# A helical minibinder on the PadR N-terminal domain

Target, the transcription regulator PadR N-terminal domain-containing protein: MEDKVLRKLFLGFIQIHILHHASEHPIFGLWMLEELKEHGYNISAGTLYPILHSMEADGLLRKEEQNVDGKIRKYYSTTEKGASVLKEARLKAYELFKEIKE
Starting binder, a 78-residue minibinder: SSSSSILANLRLQISAFFDIVELARENGGKASESERDALRPFVGFLNFLFEIDPDFAKEFGSSVRRAYRFAERVLESS

A model of the two together, with the target as the first chain:
């Protein structure tokens, strides 16, 4: 499946994964790619990194930079706004699964 | 991406999952490679939701669990 199609169909699910994991610990791009792959999302860095950037720009994530092995690595953590959105999104997902099959 | 964007897409995405499951049931449990590729993220998302909220699985697990088990069988059958 092309990354463009996968992003279009599953962007909301991907963002919920990101918010959850970034609320538990700081995440970085390569780590998140592998985590998403384990849940069936085989996307590229070229697809994921713009999503992380957009979520940071929207105030859902905060970015911190650390020097790792001589390279600057960008870490993301879920903000209080992001945590509120995550809570609402999880509740909405539960409602929709119940509503659609009942 | 905004909070309204995340919420706006969830209905369509979840509805698509159940539509794909129903189509595969009508085809004797067989799905195209494209449909199989679409089912994997939904199964992964449901696994994720069950892990972070076990009460979700208990409340209406029979209908969701049946669709989930069927999707797993479809993914295993090829």
């Amino acid at each position: 499946m092309e990354d463009k199609v996968l992003r279009k169909l599953f962007l909301g699910f991907i963002q919920i994964h990101i918010l959850h994991h970034a609320s538990e610990h700081p995440i970085f791009g390569l780590w998140m790619l592998e985590e998403l792959k384990e849940h069936g999302y085989n996307i590229s860095a070229g697809t994921l990194y713009p999503i992380l950037h957009s979520m940071e720009a929207d105030g859902l994530l905060r970015k911190e930079e650390q020097n790792v092995d001589g390279k600057i690595r960008k870490y993301y953590s879920t903000t209080e706004k992001g945590a509120s959105v995550l809570k609402e999104a999880r509740l909405k997902a539960y409602e929709l699964f119940k509503e659609i099959k009942e | 991406s905004s909070s309204s964007s995340i919420l706006a897409n969830l209905r369509l995405q979840i509805s698509a999952f159940f539509d794909i499951v129903e189509l595969a049931r009508e085809n004797g449990g067989k799905a195209s490679e494209s449909e199989r590729d679409a089912l994997r993220p939904f199964v992964g998302f449901l696994n994720f939701l069950f892990e972070i909220d076990p009460d979700f699985a208990k409340e209406f697990g029979s209908s969701v669990r049946r669709a989930y088990r069927f999707a797993e069988r479809v993914l295993e059958s090829s």

PadR-family proteins are bacterial transcription regulators that bind DNA. The site used here is built mostly from two stretches of the target: residues 10–20, with F10, F13, I16, H17 and H20, and residues 85–102, with R90, A93, Y94, F97 and K98. H39 and Y41 border it. The surface is therefore greasy and aromatic in the middle, with histidines and positive charges around it. Binder helices 1 and 2 cover most of it, and helices 3 and 4 reach the target's C-terminal end.

None of these proteins has been tested for binding: structures, contacts and effects alike are the output of a structure prediction model.

## Helix 2 beside H39 and H20

The first step combines D37→M/G44→T, both in binder helix 2. Predicted binding is weaker, so the parent sequence stays as it was. D37 has no steady target contact, and M37 only grazes target F10. G44 lies lightly against H39; T44 touches it more fully, and its side chain hydrogen-bonds to the H39 backbone. Elsewhere, binder F42 moves from F10 to F97, while F45 loses F97. The new hydrogen bond probably does not repay that disturbance, though the pair cannot be split.

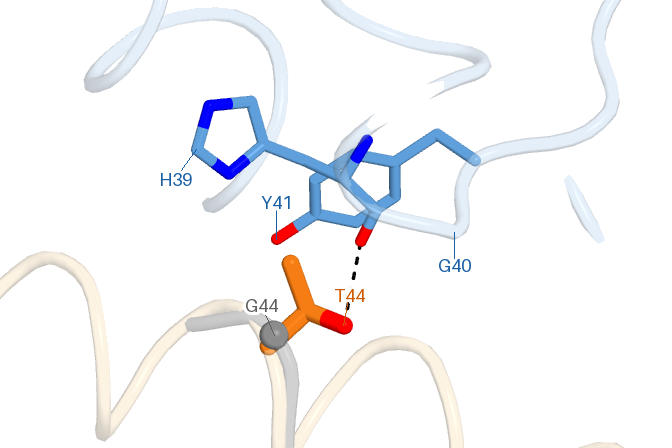
Close-up of G44→T, with the old side chain in gray, the new one in orange and target residues H39, G40 and Y41 in blue. Only one of the repeated predictions is pictured each time, with dashes for its possible hydrogen bonds; the text counts only contacts that most of the models share.

One turn further along the same helix comes F48→W. This mutation is predicted to be strongly deleterious, and F48 is kept. F48 rests against target H17, H20 and H39. With W48 the model gives no trustworthy placement, so there are no new contacts to read. Tryptophan is much bulkier than phenylalanine, and the space between the histidines may be too small for it.

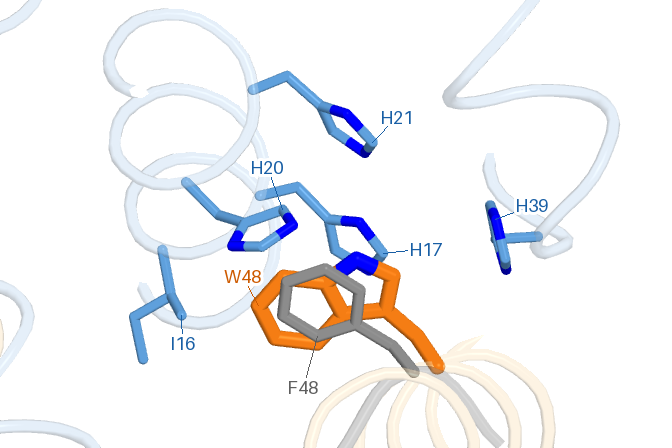
Close-up of F48→W near target residues I16, H17, H20, H21 and H39.

## Helix 1 at the F10–F13 turn

Q13, in binder helix 1, faces the target where the F10 loop runs into a helix. The mutation is Q13→D. Predicted binding is much stronger, and D13 enters the parent sequence. The Q13 side chain hydrogen-bonds to the backbone of L9 and touches L9, F10 and F13. D13 keeps F10 and F13, hydrogen-bonds through its side chain to the backbone of G12 and F13, and forms a salt bridge with K8. Two hydrogen bonds also appear elsewhere, from binder S3 to E88 and from N9 to Q15. A short, negatively charged side chain seems to suit this polar backbone next to a lysine.

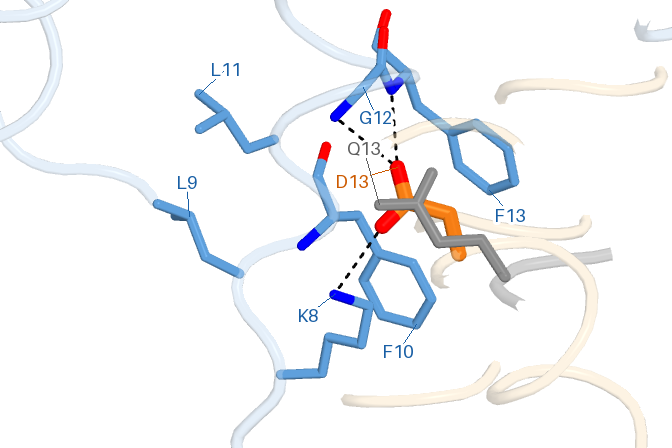
Close-up of Q13→D with target residues K8, L9, F10, L11, G12 and F13.

## The aromatic center and the histidine edge

F45 sits in helix 2, over the greasy middle of the site. Changing it, F45→L, makes predicted binding much weaker, and the parent sequence keeps F45. The phenylalanine lies against F13 and I16, whereas L45 reaches only F13. The S3–E88 and N9–Q15 hydrogen bonds also disappear from the model. Leucine is smaller and has no aromatic ring, so it likely fills this spot less well.

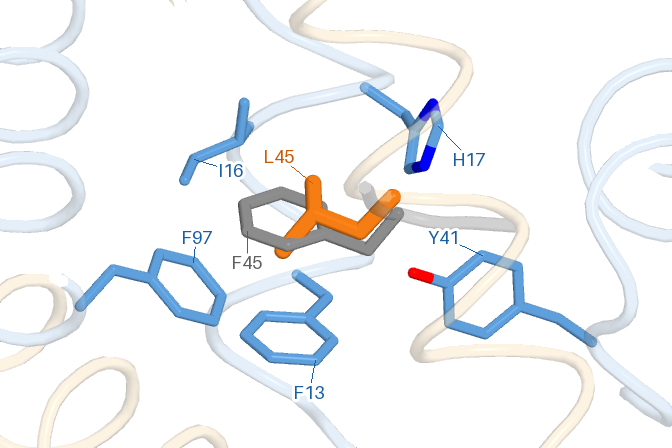
Close-up of F45→L with target residues F13, I16, H17, Y41 and F97.

The next step pairs F48→Y/F56→L, in helices 2 and 3. Together they are predicted to be beneficial, and both join the parent sequence. F48 touches H17 and H20; Y48 keeps these, adds I16 and R90, and hydrogen-bonds to H20 and R90. F56 touches Y94 and F97, and L56 retains only Y94. The hydroxyl on Y48 is the likelier source of the gain, since position 56 loses a contact, but this step does not separate the two.

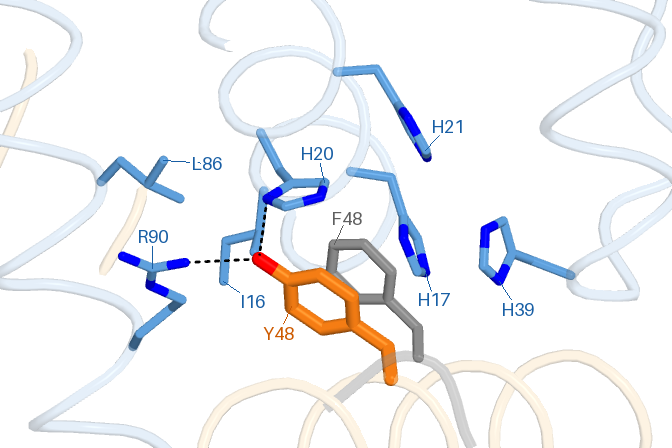
Close-up of F48→Y with target residues I16, H17, H20, H21, H39, L86 and R90.

Two more helix 2 positions change in F42→M/L49→Y. Predicted binding is much weaker, and neither mutation is kept. In the parent sequence F42 covers F97, while L49 lies on Y94 and F97 and hydrogen-bonds to Y94 through its backbone. The model places neither new side chain reliably. M42 gives up an aromatic ring, and Y49 brings extra size and a polar group into a greasy contact; either could be the problem, and this step cannot say which.

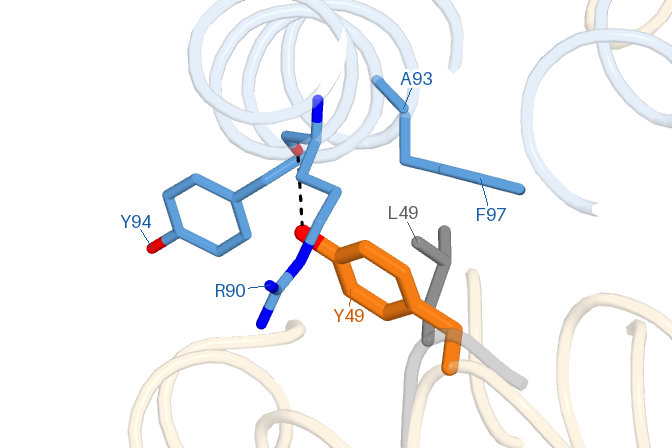
Close-up of L49→Y with target residues R90, A93, Y94 and F97.

## The outer face of helix 1

I6 is near the start of helix 1, against target Q15. Its mutation, I6→S, is predicted to be strongly deleterious, and I6 stays. S6 has no dependable modelled position. Serine is smaller and polar, so it probably gives up greasy contact here. Still, one listed contact to Q15 does not account for so large an effect.

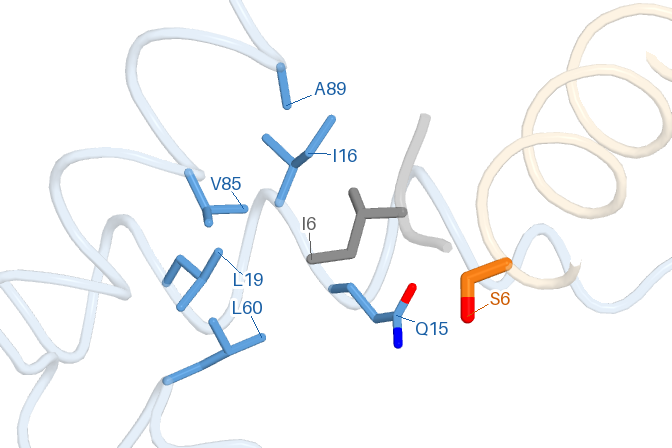
Close-up of I6→S, laid onto the earlier design's pose, with target residues Q15, I16, L19, L60, V85 and A89.

Further along helix 1, the step A16→S/D19→Q is predicted to be neutral, and the parent sequence is unchanged. Residue 16 touches target K8 before and after, and residue 19 touches V5 before and after. With the same neighbors retained, these small polar replacements appear to cost and gain little.

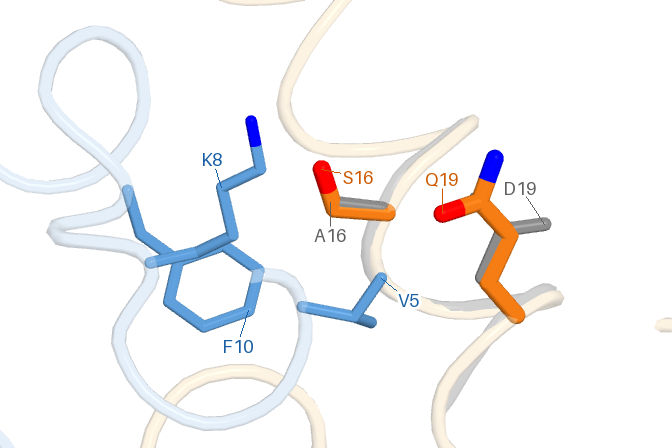
Close-up of A16→S and D19→Q with target residues V5, K8 and F10.

## Helix 3 at Y94, and Y48 again

L56, now in helix 3, is replaced in L56→H. Predicted binding is about the same, and L56 is retained. Both side chains lie against target Y94. Histidine's ring can stack on a tyrosine and leucine can cover it with greasy surface, which may be why the spot accepts either.

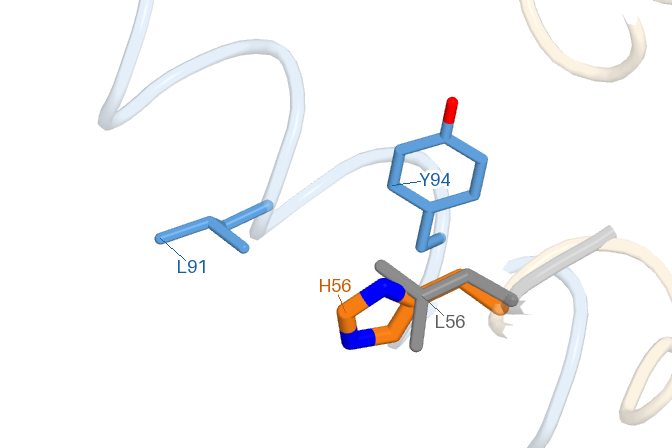
Close-up of L56→H with target residues L91 and Y94.

Y48→M tests the histidine edge on its own. The predicted effect is much weaker binding, and Y48 is kept. M48 still touches H17 and H20 but loses I16, R90 and both hydrogen bonds. Small contacts shift elsewhere: binder I52 gains H20, for example, while I20 loses F10. Methionine has no hydroxyl, so it cannot replace the tyrosine's hydrogen bonds to H20 and R90, the probable reason for the loss.

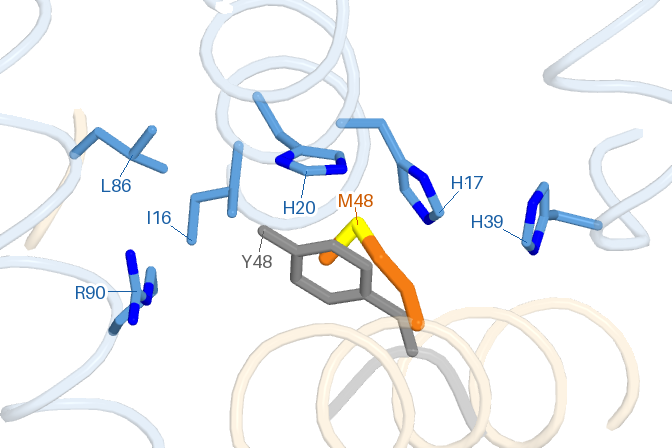
Close-up of Y48→M with target residues I16, H17, H20, H39, L86 and R90.

The same tyrosine changes along with a helix 1 residue in S3→T/Y48→R. Predicted binding is much weaker, and the parent sequence keeps S3 and Y48. S3 touches V85 and hydrogen-bonds to E88, and Y48 has the contacts described above. Neither replacement is placed with confidence. Arginine would put a positive charge near R90, a plausible source of repulsion, but S3→T may contribute as well.

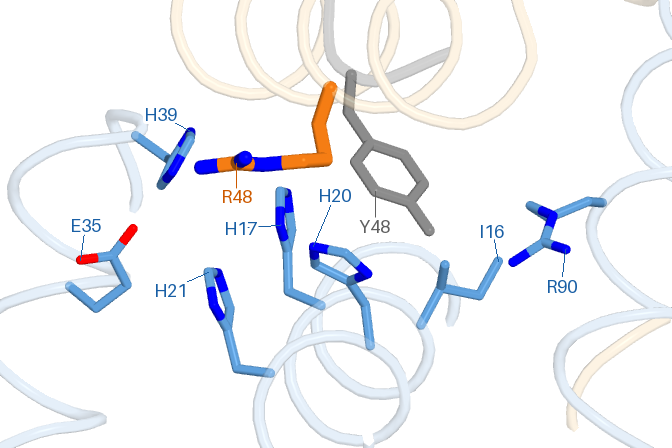
Close-up of Y48→R with target residues I16, H17, H20, H21, E35, H39 and R90.

Arginine returns with a different partner, from helix 3: Y48→R/E59→F. This pair too is predicted to be strongly deleterious, and it is not carried forward. E59 forms a salt bridge with target K98, which an uncharged phenylalanine cannot make. Again the model settles on no clear position for either side chain. The repeated result fits a poor match between R48 and R90, but the lost E59 charge is an equally open explanation.

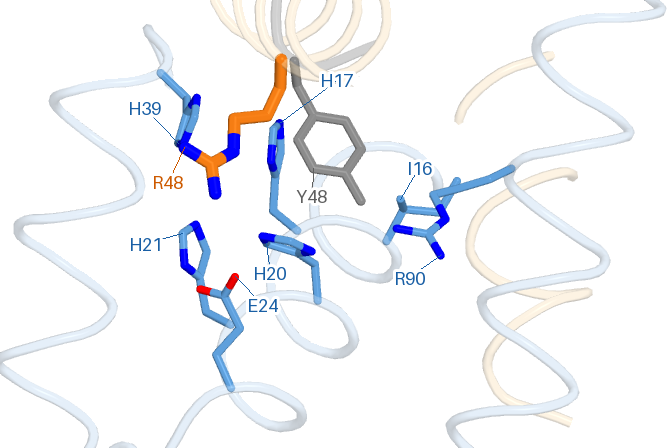
Close-up of Y48→R, laid onto the earlier design's pose, with target residues I16, H17, H20, H21, E24, H39 and R90.

## The Y41 loop and the C-terminal end

P41 is in helix 2 beside the target's Y41 loop, and G61 is in a loop near F97. The step is P41→A/G61→S. Predicted binding is stronger, and both mutations enter the parent sequence. P41 touches F10, G40 and Y41; A41 keeps only Y41, along with the backbone hydrogen bond to it. S61 preserves the backbone-to-backbone hydrogen bond with F97, and its side chain adds hydrogen bonds to the backbone of F97 and I100. That added polarity is a reasonable explanation, though the share due to A41 is unknown.

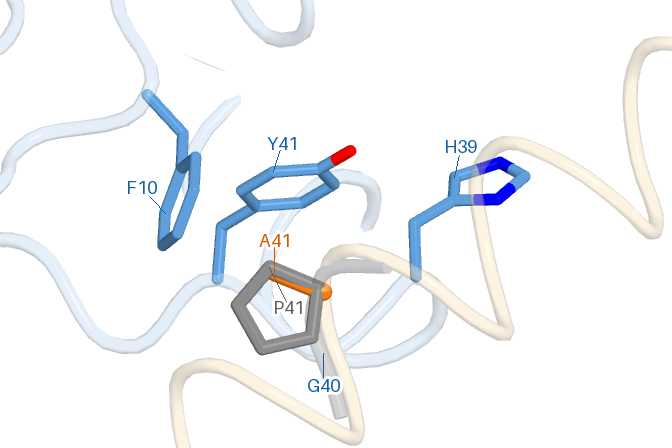
Close-up of P41→A with target residues F10, H39, G40 and Y41.

S63 begins helix 4, against target K101 and E102. In S63→Y, predicted binding barely changes, and S63 remains. Y63 keeps both neighbors and adds I100, but binder V64 loses I100 and F42 loses F13. The larger side chain's extra contact may simply be offset by these losses.

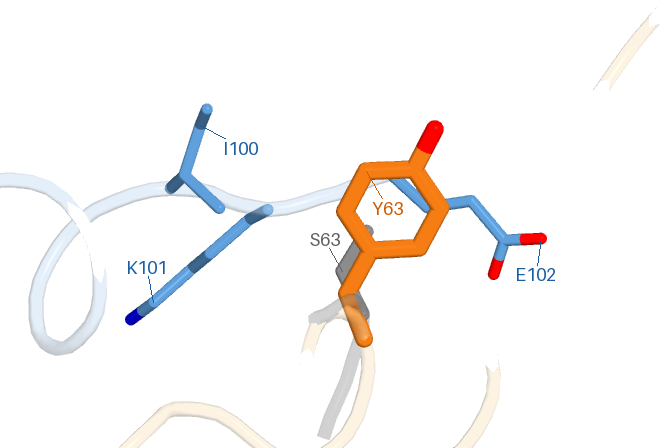
Close-up of S63→Y with target residues I100, K101 and E102.

## Helix 1 revisited

D13 is changed by itself in D13→I. Predicted binding is much weaker, so D13 stays. In the current model D13 touches F10 and F13 and hydrogen-bonds to the backbone of G12 and F13; its earlier salt bridge with K8 is no longer present. I13 touches L9 and F13 and makes no hydrogen bond. Isoleucine's greasy side chain cannot satisfy the polar backbone, which probably explains the drop.

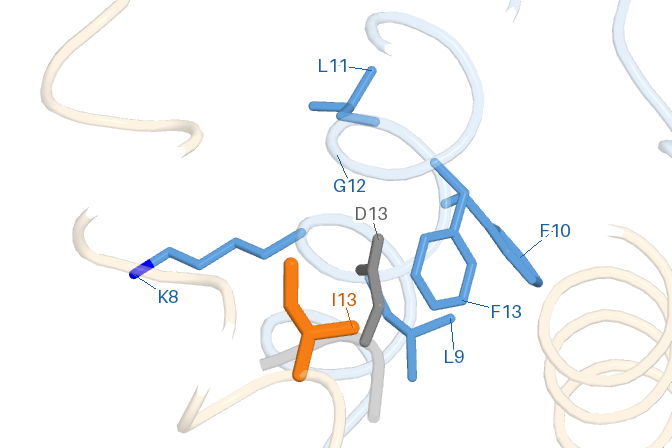
Close-up of D13→I with target residues K8, L9, F10, L11, G12 and F13.

S4→D, near the start of helix 1, is predicted to be neutral, and the parent sequence keeps S4. Neither side chain has a steady target contact, so the added negative charge probably has little to act on.

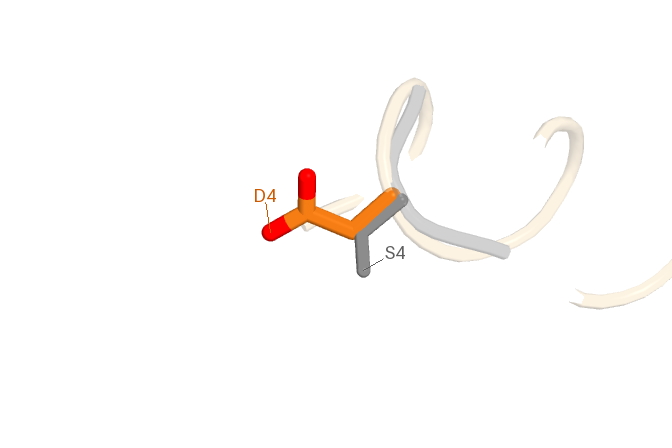
Close-up of S4→D, where no target residue is close enough to be drawn.

## The resulting design

The best design overall is the parent sequence after P41→A/G61→S. It differs from the starting binder by Q13→D, F48→Y, F56→L, P41→A and G61→S, and its predicted binding is much stronger than the starting binder's.

Final binder: SSSSSILANLRLDISAFFDIVELARENGGKASESERDALRAFVGFLNYLFEIDPDLAKEFSSSVRRAYRFAERVLESS

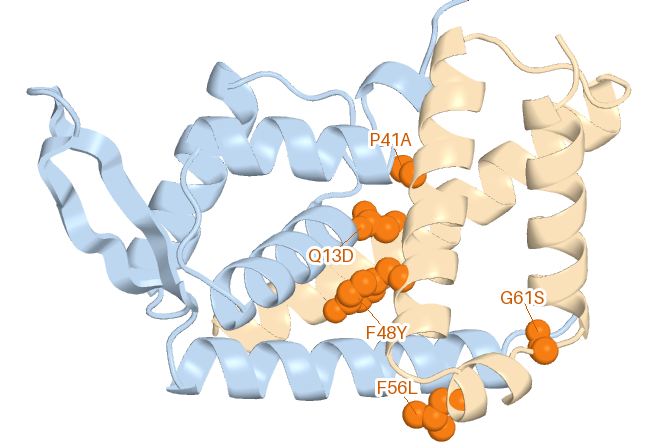
The whole final complex, with the target in pale blue, the binder in pale orange and the side chains that differ from the start as orange spheres.

## What this target wants from a binder

The predictions favor a greasy, aromatic center edged with well-placed polar groups. At position 45 they favor phenylalanine, against F13, I16, A93 and F97; leucine is too little. Position 6 calls for a greasy side chain rather than serine. F42 and L49 look worth keeping over F97 and Y94, although they were only changed together.

At position 13, the predictions favor a short, negatively charged side chain that hydrogen-bonds to the backbone of G12 and F13. Aspartate is preferred to both glutamine and isoleucine.

Position 48 wants a tyrosine, which combines a ring with a hydroxyl for H20 and R90. Methionine alone is predicted to be much worse, and tryptophan failed in place of the original phenylalanine. Arginine is best avoided next to R90, though it was only tried with partners.

Near the C-terminal end, a serine at 61 and a negative charge at 59, facing K98, look useful, but each rests on a paired step. Positions 4, 56 and 63 tolerate the single changes tried, and 16 and 19 tolerate theirs together, so they offer room for other needs, such as solubility. Finally, a new hydrogen bond at the rim, like that of T44, is no guarantee of a gain if the aromatic center shifts.